A minibinder for a Desulfobacter acyl carrier protein dehydratase

This site asks a binder to cover aromatic and aliphatic side chains while also satisfying the polar backbone of a strand beside them. It belongs to the 3-hydroxymyristoyl/3-hydroxydecanoyl-(acyl carrier protein) dehydratase of Desulfobacter, and the binder is a helical protein of 83 residues. Every structure and every effect on binding described here comes from calculation rather than experiment.

Target sequence: MTPSVEMADRSGPGYEVSKISMTEASIITARTIFAPESPWFDGHFPDNPIVPGIAQMSMIFDLMQRTMGPGVKLEGFKRVRFKQLIRPNTPISVLIKPAKKTPNRFEYQLTADQKVVCTGFIDIRIGQTVRPPEQGNRM

Starting binder sequence: KKKKLKKLIKIAKEAIGEFVDNTDDFDKFVTGGPFPSDSQLADAMRSTLAMAYEAFAKNNPDKREEFEKLLEEFNKVYKKYKQ

Predicted starting complex, target first:
Amino acid sequence: MTPSVEMADRSGPGYEVSKISMTEASIITARTIFAPESPWFDGHFPDNPIVPGIAQMSMIFDLMQRTMGPGVKLEGFKRVRFKQLIRPNTPISVLIKPAKKTPNRFEYQLTADQKVVCTGFIDIRIGQTVRPPEQGNRM
Amino acid sequence: KKKKLKKLIKIAKEAIGEFVDNTDDFDKFVTGGPFPSDSQLADAMRSTLAMAYEAFAKNNPDKREEFEKLLEEFNKVYKKYKQ
Repeated sequence: MTPSVEMADRSGPGYEVSKISMTEASIITARTIFAPESPWFDGHFPDNPIVPGIAQMSMIFDLMQRTMGPGVKLEGFKRVRFKQLIRPNTPISVLIKPAKKTPNRFEYQLTADQKVVCTGFIDIRIGQTVRPPEQGNRM
Repeated sequence: KKKKLKKLIKIAKEAIGEFVDNTDDFDKFVTGGPFPSDSQLADAMRSTLAMAYEAFAKNNPDKREEFEKLLEEFNKVYKKYKQ
């Protein structure tokens, strides 16, 4: 297909997915990777690229939207723990599963090189259409 | 210079707190790793806020305007910090 052009495609999620699935029990698994060319590494850090925490959170939310649909809205992340650095070209295994006692809360875990690198909870809302405010951007 | 960095951290924590609770690891959330130099931390916070806006705030009508206000305030202080 068409070769990827990073600068023209800055609207992309900044990571790649090789496998993604969801079970009937809403257990989501994926295999992902942050290529060295990802914009998440811009200035982060010179000669020492590290996947930022926000990139990991963005990926988790994006994977939920891909599997559960664009009606998924973010309420927030809770109890996020970063245990290991993630470098470019490191394959990541993603596990996201429903929390047992809290509706619309999912527990997630990222694994790289057979080590847990990040854990936490994501709260979502599967929602109604919300009309945007009439005020435009002011930046 | 240290005073402006503290202000940047305060603004960034407030903005990110709209989406991420209990971030005892704020520095790791921003950097993904060991605490870098003060200048690198400031740059990482700027990038984090811009990307959090695109990923989480832009399409959330309940939070977009407040996040934009915090982002504008952050950028004003950031510009002075880098001078």

In the starting model, binder F19 and D21 form backbone hydrogen bonds with target F77. Binder helix 2 lies against target F82 and nearby residues, while helix 3 covers a hydrophobic surface that includes target W40, F45, I54 and F61. Each variant is made from, and compared with, the best design so far, called the parent.

Variant 1. E18G and F19M in helix 1 are combined with R64M in helix 4. Binder E18 only grazes target E75, F19 pairs with the backbone of target F77, and R64 makes no lasting contact. Predicted affinity falls sharply, and the binder can no longer be placed reliably. Glycine may loosen the segment that meets the target strand, but its effect cannot be separated from the other two.

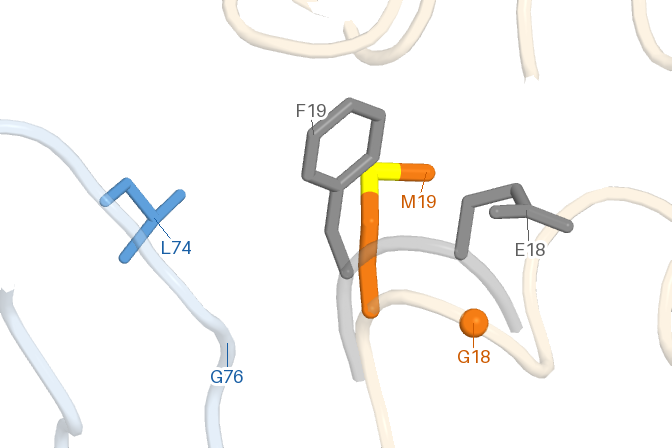
F19M and E18G near target L74 and G76, with old side chains gray, new ones orange and target residues blue. Throughout, dashed lines are the polar contacts of just the one model drawn; the text counts only contacts that most of the models share.

Variant 2. E68S shortens a helix 4 glutamate that has no stable partner on the target. Predicted affinity is about the same, and the parent stays. The serine finds no partner either, and binder F29 loses its packing against target M57 at no evident cost.

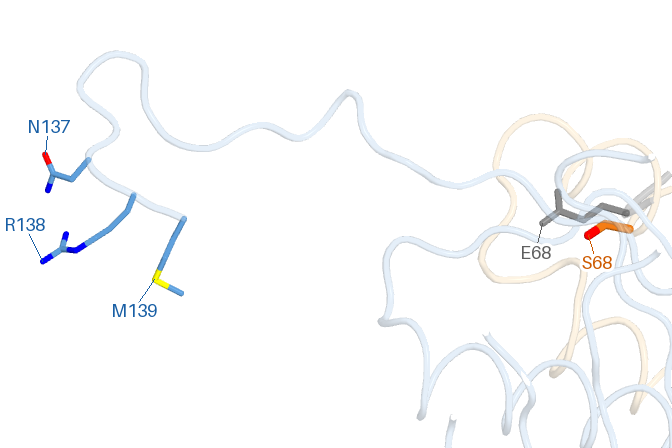
E68S with target N137, R138 and M139.

Variant 3. F56V comes with E65S and L71M. Binder F56, in helix 3, nestles among target I54, M57, S58, F61, L74 and F77, whereas the two helix 4 residues do not engage the target. The variant underperforms in silico and has no dependable binding geometry. Valine is probably too small to fill the ring's place, although F56V is not tested alone.

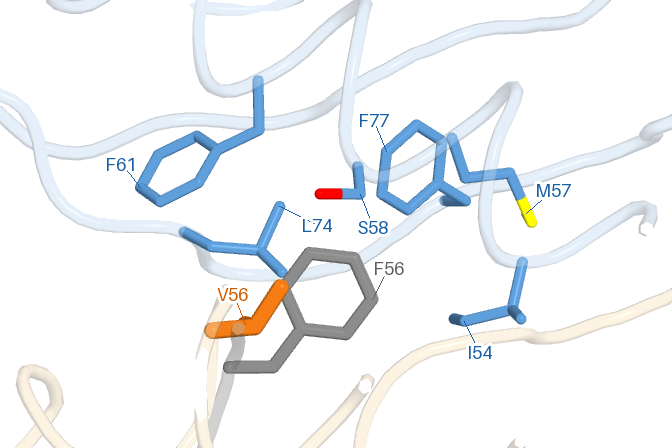
F56V among target I54, M57, S58, F61, L74 and F77.

Variant 4. E72F replaces a helix 4 glutamate that lacks persistent target contacts. The predicted stability of the complex is essentially unchanged, and the mutation is not kept. Binder D21 gains a backbone hydrogen bond with target R79, but the new ring appears to have no target surface to settle against.

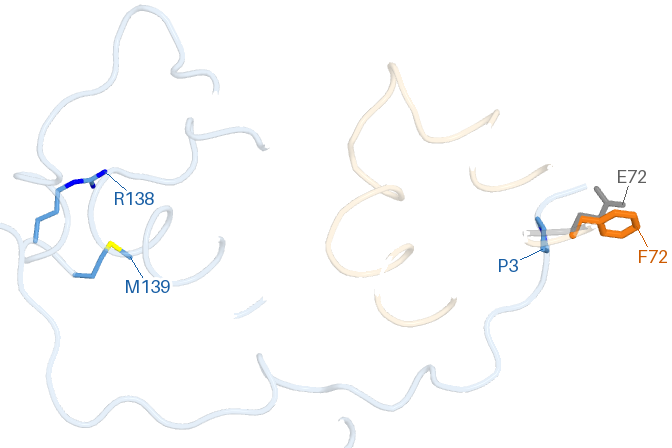
E72F with target P3, R138 and M139.

Variant 5. L71F enlarges a helix 4 leucine that takes no regular part in the interface. The variant matches the parent in silico and is set aside. Phenylalanine also stays out of contact, which likely explains why the added bulk matters so little.

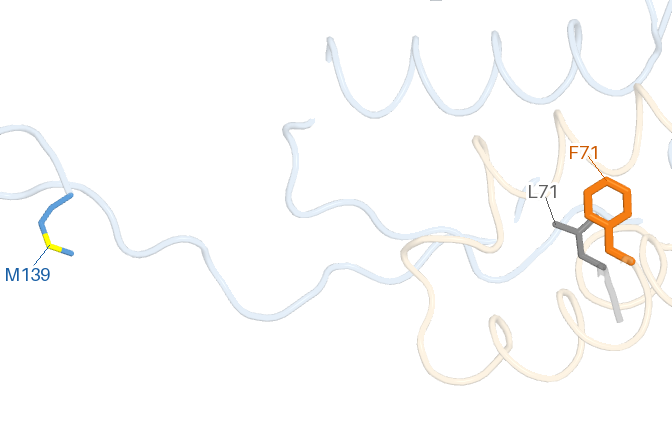
L71F with target M139.

Variant 6. F19L changes the helix 1 residue whose backbone bonds to target F77. The mutation is predicted to destabilize the complex. Leucine retains that hydrogen bond, so the contacts do not explain the loss, though the result suggests that the side chain has a role of its own.

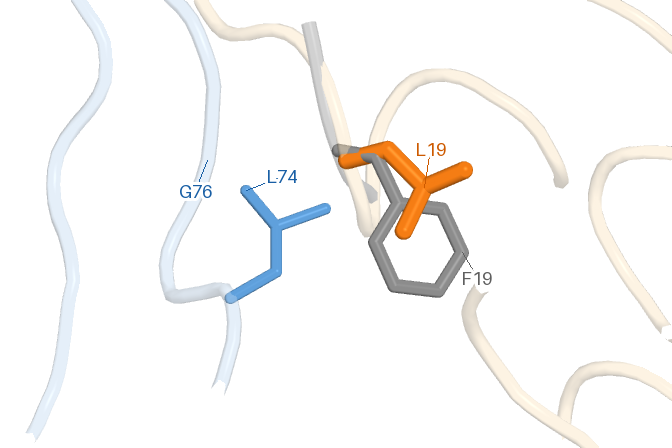
F19L beside target L74 and G76.

Variant 7. E68R reverses the charge of a helix 4 residue with no steady hold on the target. Predicted affinity stays level, and the parent is retained. Arginine forms no lasting interaction either. Since acidic, neutral and basic residues all fare alike here, charge at this position seems unimportant.

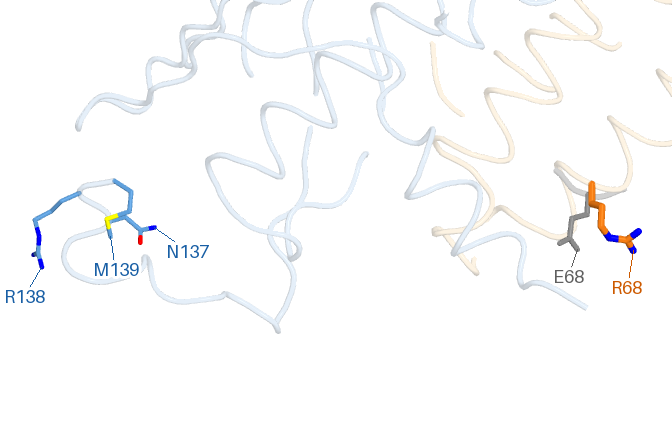
E68R with target N137, R138 and M139.

Variant 8. F19I puts a β-branched side chain on the residue paired with the backbone of target F77. It performs on a par with the parent in silico and is not adopted. The hydrogen bond persists, binder V20 gains packing against target V80, and binder F29 loses contact with target M57. Isoleucine is tolerated where its isomer leucine is not, so shape may count for more than size.

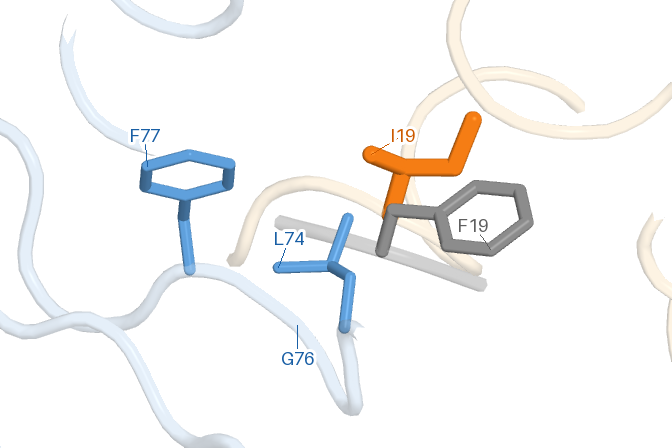
F19I beside target L74, G76 and F77.

Variant 9. F19M, F56Y and E68D are made together. Binder F19 bonds to target F77, F56 fills the hydrophobic patch around target F61 and L74, and E68 has no regular contact. The combination is predicted to destabilize the complex severely, and no trustworthy placement emerges. Burying a tyrosine hydroxyl among nonpolar groups could be costly, but F19M is also suspect because it appears in variant 1 too.

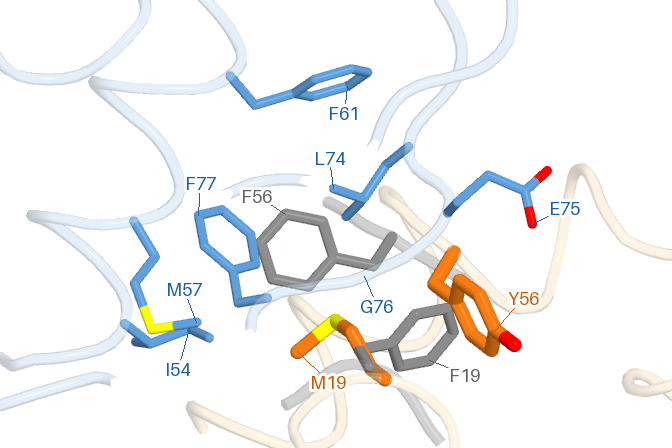
F56Y and F19M with target I54, M57, F61, L74, E75, G76 and F77.

Variant 10. A55L extends a helix 3 alanine that just brushes target S58 and F61. Predicted affinity hardly moves, so alanine stays. The leucine rests against target I54, S58 and L74, and binder D21 gains a backbone hydrogen bond with target R79. Why these additions bring no benefit is unclear from the contacts.

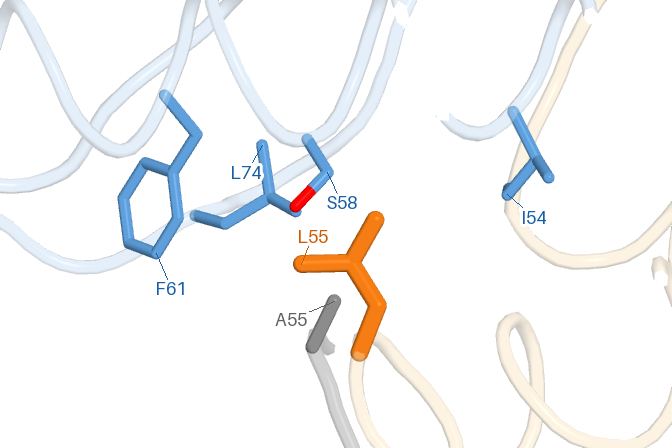
A55L among target I54, S58, F61 and L74.

Variant 11. M51Y replaces the helix 3 methionine that lies against target W40. The complex is predicted to be about as stable as before, and the parent is kept. Tyrosine preserves that packing and adds a hydrogen bond to the backbone of target P39. The binder also shifts, so accommodating the ring may offset the new bond.

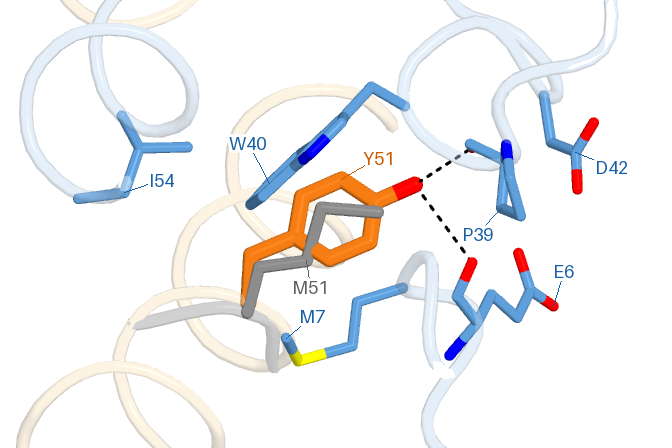
M51Y with target E6, M7, P39, W40, D42 and I54.

Variant 12. E65L removes the charge from a helix 4 position with no consistent target contact. The variant ties with the parent in silico and is dropped. Leucine does not engage the target either, so its hydrophobic surface presumably goes unused.

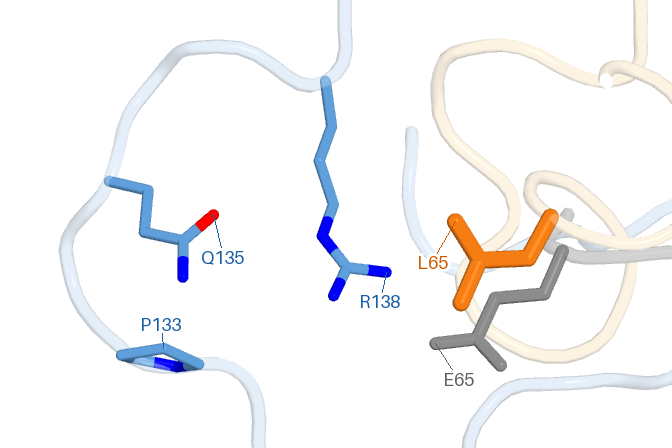
E65L with target P133, Q135 and R138.

Variant 13. E72Y places a polar aromatic residue in helix 4, where the glutamate has no fixed target partner. Predicted affinity shows no real change, and the glutamate remains. Like phenylalanine before it, tyrosine makes no lasting contact, suggesting that this position contributes little to the interface.

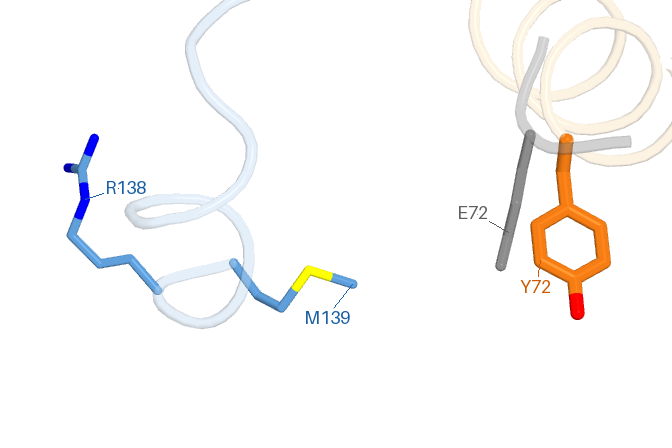
E72Y with target R138 and M139.

Variant 14. Q40F replaces a helix 3 glutamine that only skims target F45. Predicted affinity rises sharply, and this variant becomes the parent. The new ring packs against target F45 and the binder shifts its position. Binder V20 now meets target V80, while binder D21 and N22 form backbone hydrogen bonds with target R79. A phenyl ring probably covers the aromatic loop residue better than a polar amide can, and the closer strand pairing may add to the gain.

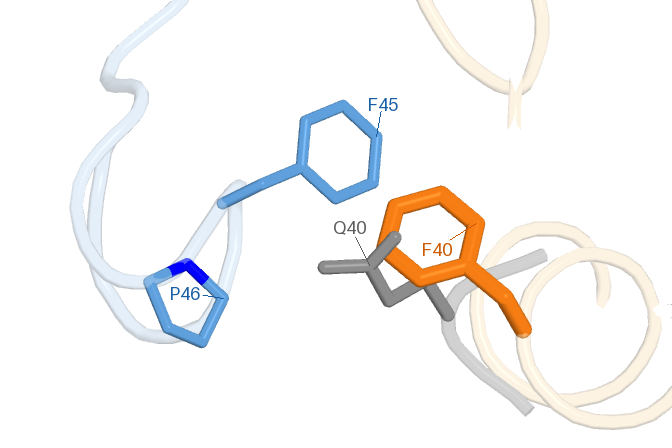
Q40F beside target F45 and P46.

Variant 15. K6N, P34Y and T48I are added to the parent carrying F40. Binder K6 in helix 1 and P34 in a loop have no sustained target contacts, while T48 in helix 3 rests on target I54. The variant underperforms in silico, and the set is discarded. Binder Y34 reaches target F45 and N48, and I48 still touches target I54. However, binder N22 loses its bond to target R79, and binder T23 loses contact with target V80. The larger isoleucine might displace the binder, but no single mutation can be blamed.

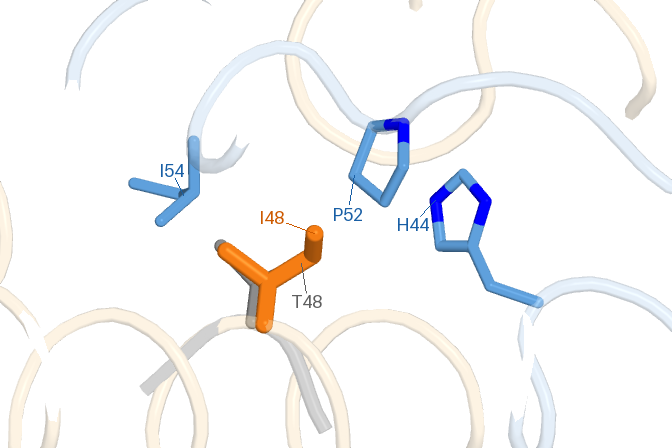
T48I with target H44, P52 and I54.

Variant 16. F29M, P34Y and F67Y are combined. Binder F29 in helix 2 contacts target I54, M57 and F82, while loop residue P34 and helix 4 residue F67 have no stable target partners. The variant outperforms the parent in silico, and all three mutations are carried forward. Binder M29 touches only target F82, Y34 lies against target F45 and N48, and Y67 stays out of the interface. The contacts with target R79 and V80 gained in variant 14 disappear. Fuller coverage of target F45 is a plausible source of the improvement, yet Y34 makes the same contacts in variant 15, so the accompanying mutations matter and the credit belongs to the set.

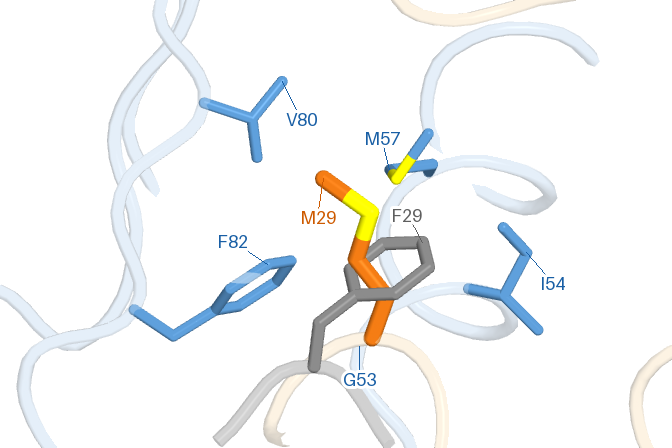
F29M with target G53, I54, M57, V80 and F82.

Variant 17. A44R introduces a long, charged side chain where a helix 3 alanine sits against target F45. Predicted affinity falls steeply, and the parent stands. The arginine contacts target H44 instead of F45. It probably cannot fit where the methyl group does, and may force a charge into a largely nonpolar junction.

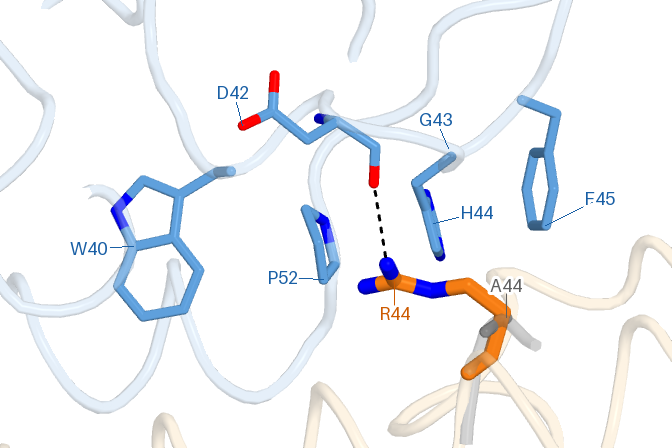
A44R with target W40, D42, G43, H44, F45 and P52.

The best design overall is variant 16, which carries F29M, P34Y, Q40F and F67Y. It far outperforms the starting binder in silico, and its interface is modelled with confidence.

Final binder sequence: KKKKLKKLIKIAKEAIGEFVDNTDDFDKMVTGGYFPSDSFLADAMRSTLAMAYEAFAKNNPDKREEYEKLLEEFNKVYKKYKQ

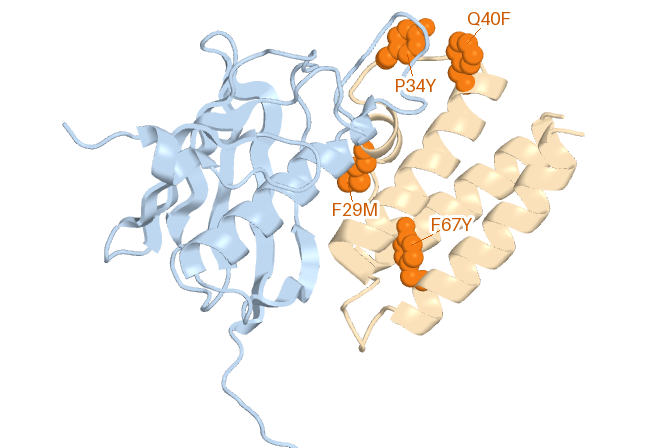
The whole final complex, with the target pale blue, the binder pale orange and side chains that differ from the start as orange spheres.

The predictions favor a binder that surrounds target F45 with well-fitted, uncharged side chains. Phenylalanine at binder position 40 has the clearest support, with a small alanine at 44 beside it; tyrosine at 34 joins them, though it is tested only in combination. Along helix 3, binder T48 and A52 cover target I54, M51 meets target W40, and F56 supplies a large nonpolar ring to the patch around target F61. Binder K28 and M29 lay flexible side chains against target F82, and V20 contacts target M57 and F77. The modelled polar anchors are backbone hydrogen bonds from binder F19 and D21 to target F77, a hydrogen bond from binder D25 to the backbone of target F82, and a salt bridge between binder D62 and target R125.

The predictions argue against arginine at binder position 44 and leucine at 19, where phenylalanine or isoleucine fares better. With less certainty, since they occur only in combinations, they also disfavor glycine at 18, methionine at 19, isoleucine at 48, and valine or tyrosine at 56. Single mutations on helix 4 and larger residues at 51 or 55 bring no predicted gain, so added bulk is best spent beside target F45, with position 44 kept small.